# A nanobody against a bacterial DUF4143 domain-containing protein

The starting nanobody sat across strands, loops and a helical patch of its target, a bacterial DUF4143 domain-containing protein.

Target sequence: MVPLWFWRTVQGTEVDLLVEHGGRLIAIETKFTENPDHSALKGIKALKRFYGEALFEKGYIACRTQSPFPLDKDVEALPVSHIDQYLE

Starting nanobody: QVKLEESGGGLVQAGGSLRLSCAASGRTFSINIMGWFRQTPGKERELVAAIFIRSGSTHYADSVKGRFTISRDNAKSTVYLQMNSLKPEDTAVYYCAALDLGGGRIYWGPGTQVTVSS

Co-folded model of the target and the binder:
Amino acid sequence: MVPLWFWRTVQGTEVDLLVEHGGRLIAIETKFTENPDHSALKGIKALKRFYGEALFEKGYIACRTQSPFPLDKDVEALPVSHIDQYLE
Amino acid sequence: QVKLEESGGGLVQAGGSLRLSCAASGRTFSINIMGWFRQTPGKERELVAAIFIRSGSTHYADSVKGRFTISRDNAKSTVYLQMNSLKPEDTAVYYCAALDLGGGRIYWGPGTQVTVSS
Repeated sequence: MVPLWFWRTVQGTEVDLLVEHGGRLIAIETKFTENPDHSALKGIKALKRFYGEALFEKGYIACRTQSPFPLDKDVEALPVSHIDQYLE
Repeated sequence: QVKLEESGGGLVQAGGSLRLSCAASGRTFSINIMGWFRQTPGKERELVAAIFIRSGSTHYADSVKGRFTISRDNAKSTVYLQMNSLKPEDTAVYYCAALDLGGGRIYWGPGTQVTVSS
């Protein structure tokens, strides 16, 4: 079983899913869009500031795109079907 | 709520060793990651080492890899930082941290001074 968390601070900042991977964290957000923009990064950026960037490995925006594309230095958008590799 | 108590800091000569301990008490069942950060005056805290409490997976800053080892006791309420081959640049206040991922919280210890003389 892969350790998973919904992340929400007392201030209401959220990331849909955190996954432990190799001693660091992978963050996954879901968005109902084909083309997420930089506003989709809000929760992941908050997570990185909250726990420190050293513990953060990579972020993913699972969305309706047809193929992966970068959104930020360490965050990429990818088809929802691709996130299964982090849940097994 | 979680309370952290650090011990083991002090003065040591370069090349020496110290062992830091951090005991967590209170609602510790929610703690997912424990670790050590360090800070020197005028600089931001930096991660030194972290351990995922349940899995035992670890992560180290590049500057300490191979010299420092983080570990945990069997009850998973205390973590240790074994610091070998200490250098003057390791001089800092070392803070224990406990991360509650599900609750979106971080708890800090009061800090313990480590001073490495040349």

In CDR2, Phe52 lay against target Glu20, Gly23, Arg24 and Leu25, while Ser55 and Ser57 hydrogen-bonded to that glutamate and His59 to the backbone of target Ala54. In CDR3, Leu101 nestled against target Trp5, Leu25 and Tyr51, with Leu99 on target Tyr51 and Ile106 on target Phe50. Asn32 in CDR1 touched target Trp5, and framework Leu47 covered target Ala54 and Leu55.

All structures and binding effects here were computed, not measured. Each variant was made from, and compared with, the incumbent, meaning the best design so far. Substitutions are always in the nanobody, and numbering runs sequentially along each chain rather than following an antibody scheme.

## p.Phe52Trp, p.Leu101Asn, p.Gly102Ala, p.Gly104Asp

Under these four substitutions, predicted binding was far worse. No reliable pose emerged. Polar asparagine seemed a poor match for the hydrophobic patch that Leu101 had covered, though the bulkier Trp52 or the loss of two flexible CDR3 glycines could also have mattered.

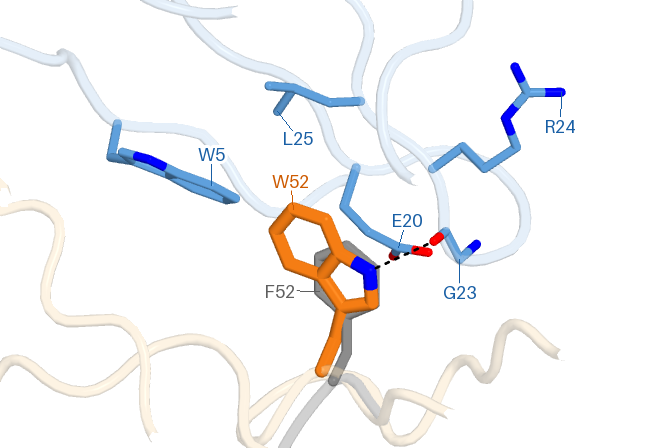
The p.Phe52Trp site with target Trp5, Glu20 and Gly23 to Leu25, the old side chain gray, the new one orange and target residues blue. In every panel, a dashed line is a polar contact in that particular model; the discussion ignores those that don't recur across predictions.

## p.Asn32Tyr, p.Phe52Tyr, p.Asp100Asn, p.Gly102Arg

This combination was flagged for a steep fall in predicted affinity. The model could not place it with confidence. Asn32 and Gly102, both beside target Trp5, had become much larger, so crowding was one possible cause.

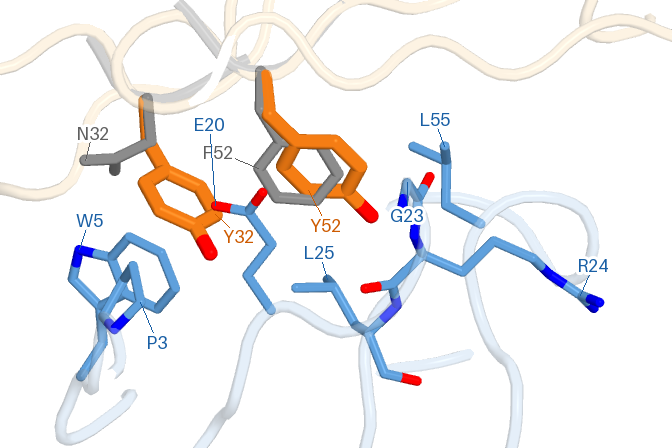
Substitutions p.Phe52Tyr and p.Asn32Tyr laid onto the incumbent's pose, near target Trp5, Glu20 and Leu25.

## p.Ile33Arg, p.Phe52Met, p.Arg54Ser, p.Gly102Leu

When these substitutions were applied, modelled binding weakened greatly. No convincing complex formed. Ile33 and Arg54 had made no steady contact, and Gly102 only grazed the target. Trading the flat Phe52 ring for flexible methionine may have cost packing, but its effect was not isolated.

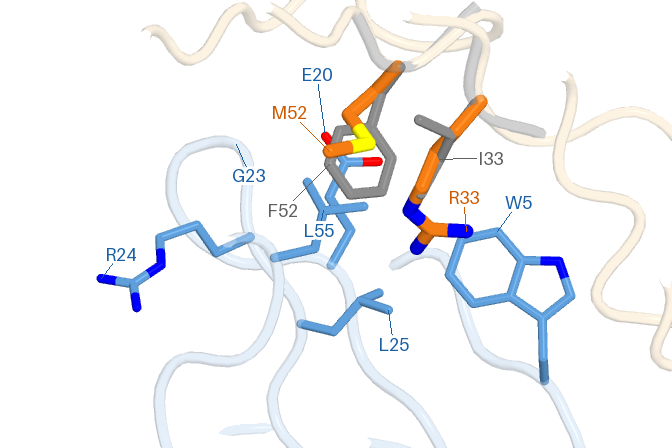
Substitutions p.Phe52Met and p.Ile33Arg laid onto the incumbent's pose, near target Glu20, Arg24 and Leu25.

## p.Phe52Tyr, p.Ser55Arg, p.Ser57Ala, p.Gly103Phe

On this prediction, the four changes made binding much weaker. Both serines that had bonded to target Glu20 were gone. Arginine could in principle pair with glutamate, but there was no dependable pose to show it doing so. The starting design remained the incumbent.

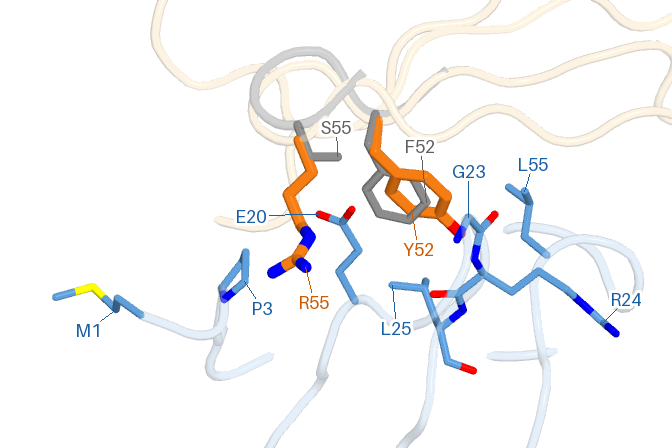
Substitutions p.Phe52Tyr and p.Ser55Arg laid onto the incumbent's pose, near target Pro3, Glu20 and Arg24.

## p.Phe52Ser, p.Arg105Pro

Under this pair, predicted binding was worse. Ser52 exchanged the ring's packing for a hydrogen bond to target Glu20, while Ile33 reached that glutamate and framework Phe37 reached target Leu55. However, the hydrogen bonds from Ser55, Ser57 and His59 disappeared, as did the one from the Arg105 backbone to target Tyr51. Proline, which lacks an amide hydrogen and restricts the backbone, may have disturbed CDR3. The variant was dropped.

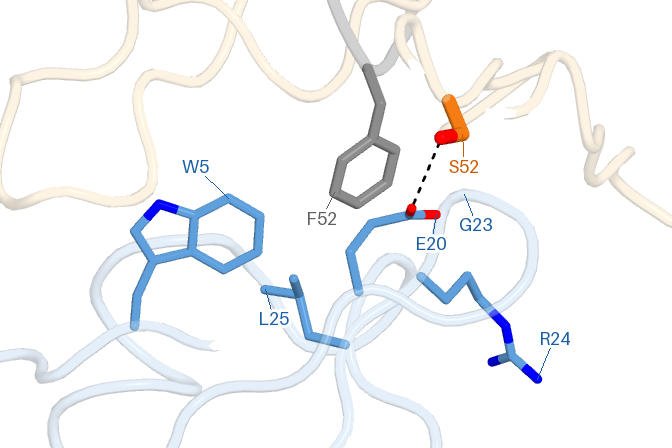
The p.Phe52Ser site with target Trp5, Glu20 and Gly23 to Leu25.

## p.Gly102His, p.Ile106Leu

Predicted affinity for this pair came out about level. His102 gained a hydrogen bond to the backbone of target Phe6, and Leu106 touched target Tyr51 as well as Phe50. The added contacts brought no clear benefit, and neither substitution was kept.

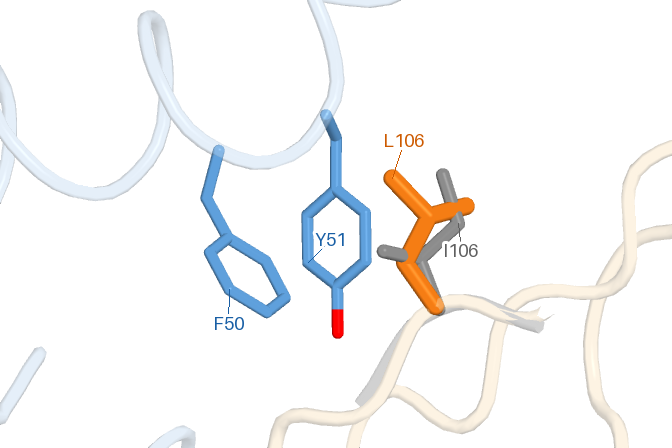
The p.Ile106Leu site with target Phe50 and Tyr51.

## p.Asn32Met, p.Ile33Trp, p.Asp100Tyr, p.Leu101Ile

When these four were introduced, computed binding weakened sharply. The binder's placement became uncertain. Isoleucine kept position 101 hydrophobic, but it branches closer to the backbone and may have fitted poorly against target Trp5, Leu25 and Tyr51. The two new aromatic rings were equally plausible causes.

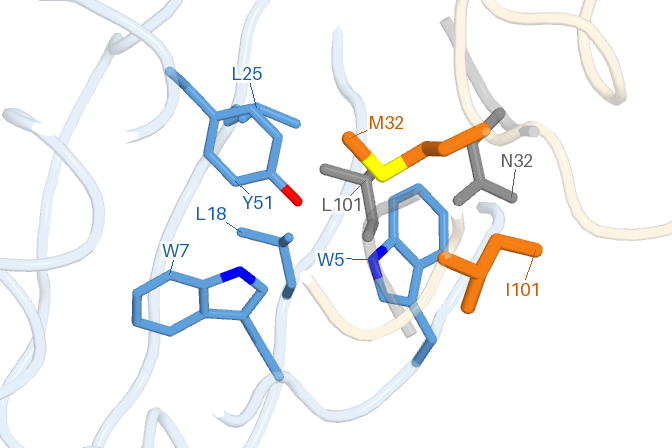
Substitutions p.Leu101Ile and p.Asn32Met with target Trp5, Leu25 and Tyr51.

## p.Ala50Ser, p.Phe52Ser

On this prediction, the two serines made binding stronger. Ala50 had only brushed target Leu55, whereas Ser50 hydrogen-bonded to the backbone of target Gly23. Ser52 again bonded to target Glu20. Ile33, Phe37 and Arg54 gained packing on target Glu20, Leu55 and Pro3 respectively, while Ser55, Ser57 and His59 lost their hydrogen bonds.

Removing the ring probably made room for Ile33. Because Ser52 had also appeared in a weaker variant, its value seemed to depend on having Ser50, avoiding Pro105, or both. This variant became the incumbent.

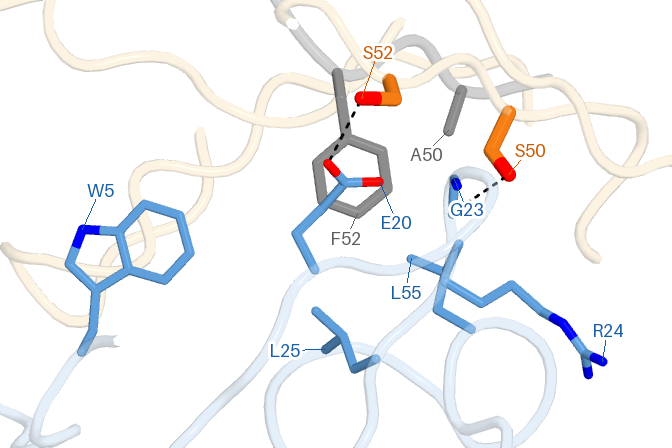
Substitutions p.Phe52Ser and p.Ala50Ser with target Glu20, Gly23, Arg24 and Leu55.

## p.Ser50Ala, p.Ser52Leu

Under these substitutions, modelled binding was far worse. No trustworthy pose remained. Neither new side chain could replace the serines' hydrogen bonds to target Gly23 and Glu20, which suggested that this arrangement of CDR2 relied on at least one hydroxyl.

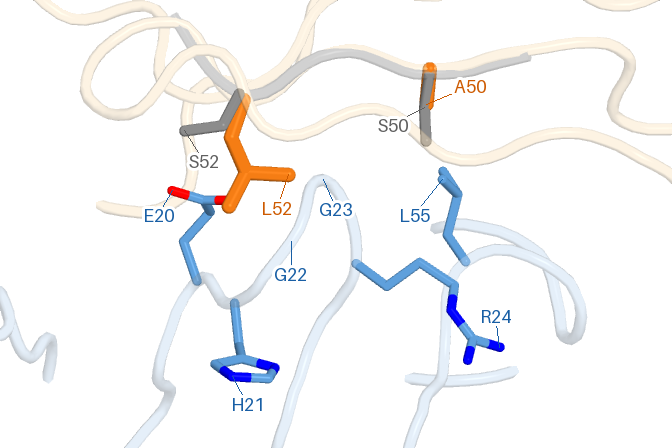
Substitutions p.Ser52Leu and p.Ser50Ala laid onto the incumbent's pose, beside target Glu20 to Arg24.

## p.Ile51Thr, p.Ile53Thr, p.Ser55Asp, p.Leu99Ile

This set registered a rise in predicted affinity. Ile99 retained leucine's packing on target Tyr51 and Leu55, and the two CDR2 threonines, like the isoleucines before them, made little or no contact. The unchanged Arg54 gained a salt bridge to target Glu20 and a hydrogen bond to its backbone.

Those bonds may have outweighed the like charge of Asp55 near that glutamate, the lost Asp100 backbone bond to target Tyr51, and some lost Leu101 packing. No single substitution could be credited, and all four passed into the new incumbent.

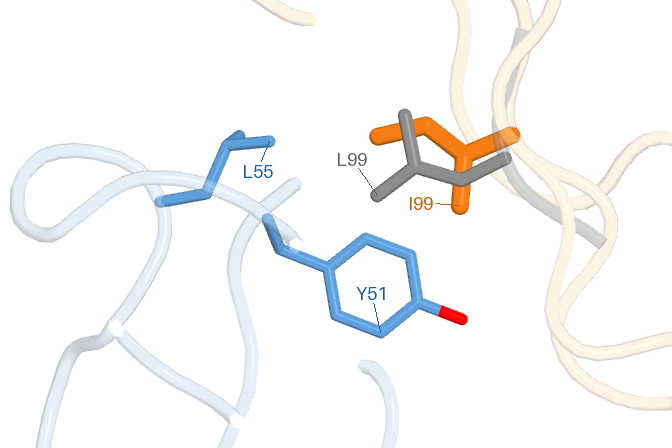
The p.Leu99Ile site with target Tyr51 and Leu55.

## p.Ile33Ser, p.Ser50Trp, p.Ser52Leu, p.Ile99Met

When these changes were made, predicted binding weakened drastically. The complex could not be modelled reliably. Both bonding serines had given way to larger hydrophobic residues, and Ser33 was probably too short to cover target Glu20 and Gly23 to Leu25 as Ile33 had.

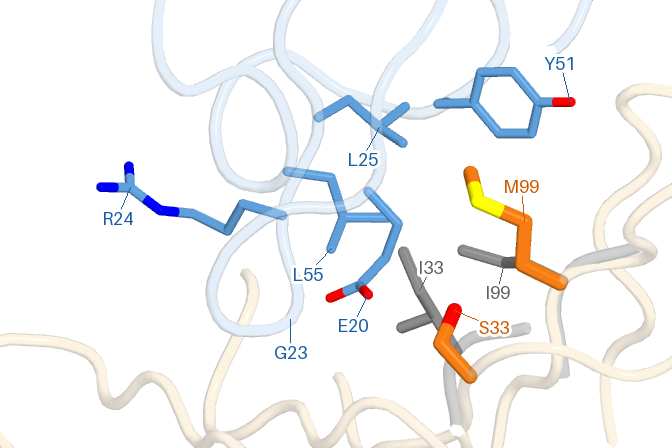
Substitutions p.Ile33Ser and p.Ile99Met laid onto the incumbent's pose, near target Glu20, Leu25 and Tyr51.

## p.Ile33Tyr, p.Leu101Val

On this prediction, the pair made binding much weaker. The nanobody moved to another site, where Tyr33 lay against target Pro68, Phe69 and Pro70 and hydrogen-bonded to target Glu76, while Val101 touched target Asp74 and Glu76. Altering two central packing residues had apparently undermined the original fit.

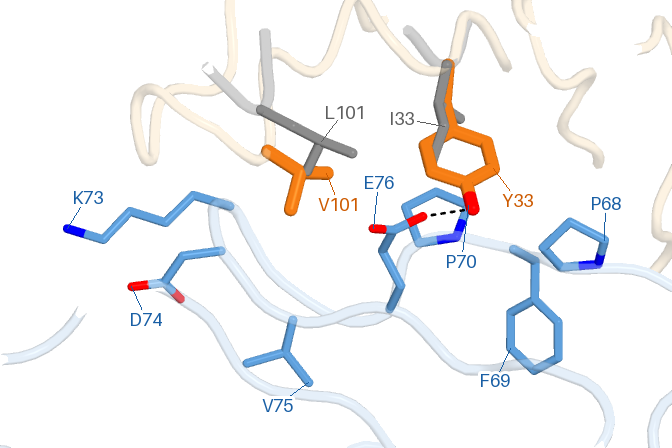
Substitutions p.Ile33Tyr and p.Leu101Val, with the old binder laid onto the new pose, near target Pro68, Phe69, Asp74 and Glu76.

## p.Ile33Asp, p.Thr51Ile, p.Ile99Thr, p.Gly102Thr

Under this combination, computed binding was far worse. No credible pose was found. In the incumbent's arrangement, Asp33 would have brought a negative charge to target Glu20, and Thr99 would have offered target Tyr51 less hydrophobic surface. Either might have contributed.

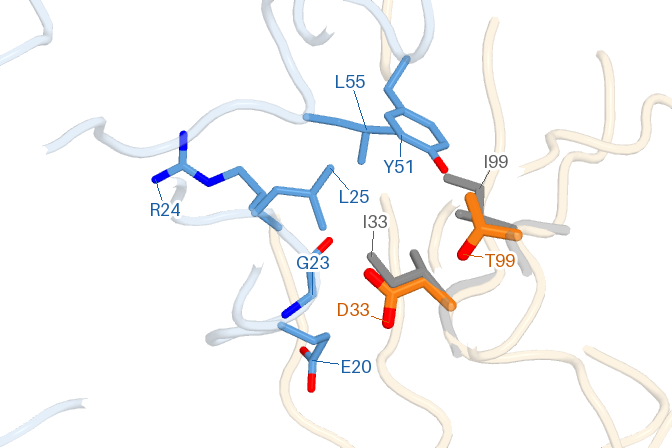
Substitutions p.Ile33Asp and p.Ile99Thr laid onto the incumbent's pose, near target Glu20, Tyr51 and Leu55.

## p.Leu101Ala, p.Gly104Asp

This pair showed a drop in predicted affinity. Ala101 still touched target Trp5 but no longer reached Leu25 or Tyr51. Asp104 settled against target Trp7, which glycine had only skimmed. The shortened side chain at 101 was the likelier cause, though untested alone, and the incumbent stood.

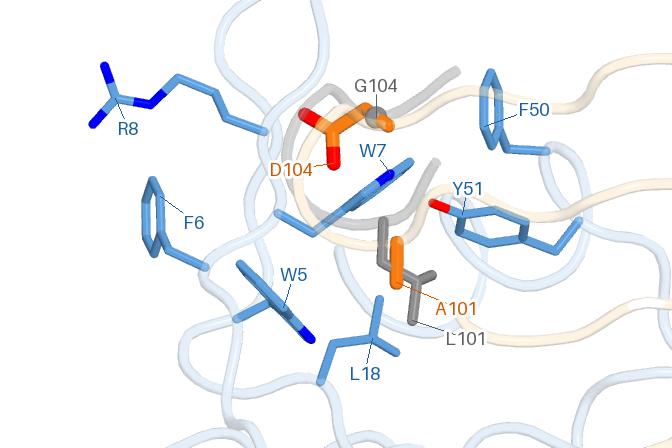
Substitutions p.Leu101Ala and p.Gly104Asp with target Trp5, Trp7, Phe50 and Tyr51.

## p.Gly103Arg, p.Arg105Ala

When these two were applied, modelled binding strengthened. Position 103 had no steady contact before or after, and position 105 still only grazed target Tyr51. Elsewhere, Ser57 gained a hydrogen bond to the backbone of target Gly22, while Ile99 lost touch with target Leu55. The local contacts did not explain the gain, which may have come through the shape of CDR3. Both substitutions entered the incumbent.

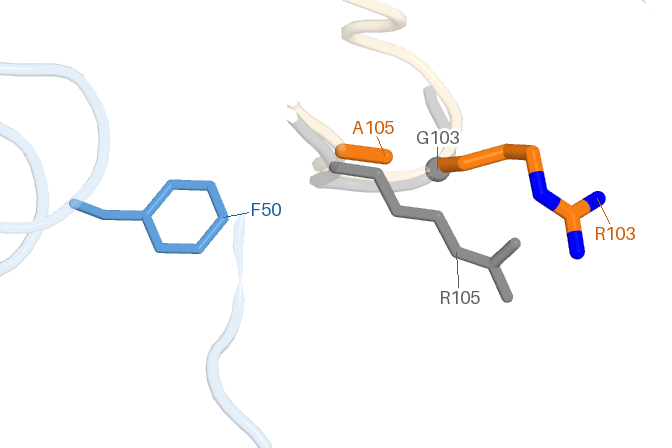
Substitutions p.Arg105Ala and p.Gly103Arg with target Phe50.

## p.Ser52Arg, p.Leu101Tyr

On this prediction, these replacements made binding far weaker. The model settled on no clear pose. Arginine complements the charge of target Glu20 but may have been too long for the space serine occupied, and tyrosine may have overfilled the site of Leu101.

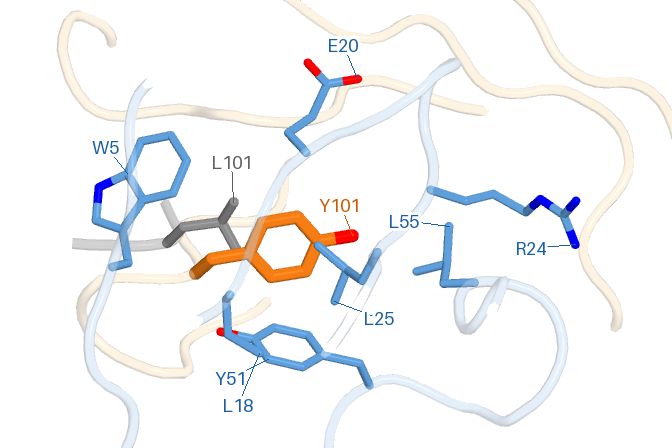
The p.Leu101Tyr substitution laid onto the incumbent's pose, near target Trp5, Leu25 and Tyr51.

## p.Ile33Leu, p.Ser57Asn, p.Leu101Tyr, p.Ile106Val

Under these four substitutions, predicted binding was much worse. The pose was again unresolved. Tyr101 recurred, strengthening suspicion of it, but the other changes also altered residues in contact with target Glu20, Gly22 and Phe50. None was retained.

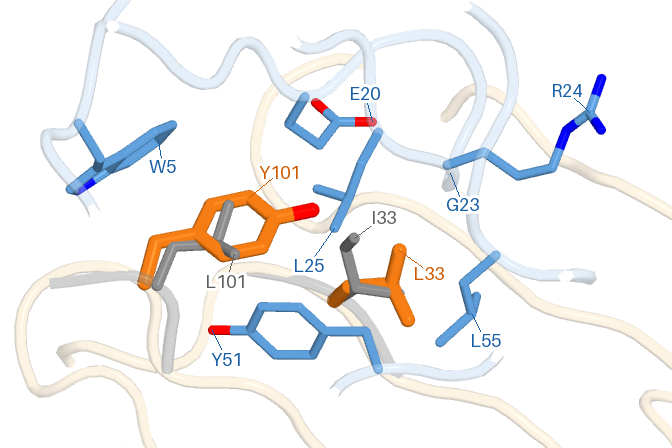
Substitutions p.Leu101Tyr and p.Ile33Leu laid onto the incumbent's pose, near target Trp5, Glu20, Leu25 and Tyr51.

## The final design

The best design carried p.Ala50Ser, p.Ile51Thr, p.Phe52Ser, p.Ile53Thr, p.Ser55Asp, p.Leu99Ile, p.Gly103Arg and p.Arg105Ala. It was predicted to bind far better than the start, with moderate confidence in the modelled interface.

Final nanobody: QVKLEESGGGLVQAGGSLRLSCAASGRTFSINIMGWFRQTPGKERELVASTSTRDGSTHYADSVKGRFTISRDNAKSTVYLQMNSLKPEDTAVYYCAAIDLGRGAIYWGPGTQVTVSS

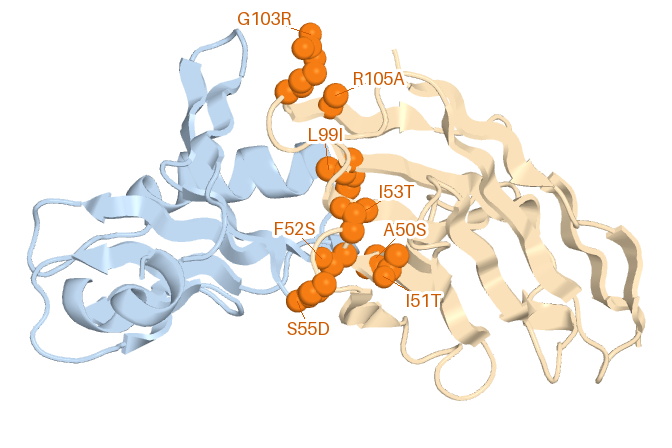
The whole final complex, with the target pale blue, the binder pale orange and side chains that differ from the start as orange spheres.

## What the target wanted from a binder

Along the target's stretch from Glu20 to Arg24, the predictions favored small hydrogen-bonding side chains, namely serines at binder positions 50, 52 and 57. Binder Arg54 supplied a counter-charge to target Glu20, His59 bonded to target Arg24, and Ile33 provided packing alongside.

On the hydrophobic surface, they favored medium-sized aliphatic residues: Leu101 against target Trp5, Leu25 and Tyr51, and leucine or isoleucine at 99 and 106 against target Tyr51 and Phe50. Framework Phe37 and Leu47 covered target Leu55.

The changes to avoid were replacing binder Ile33 or Leu101, putting bulk back into the serine pair at 50 and 52, and possibly placing proline at 105. Every variant that did so had weaker predicted binding, although each carried several substitutions, so these warnings remained inferences.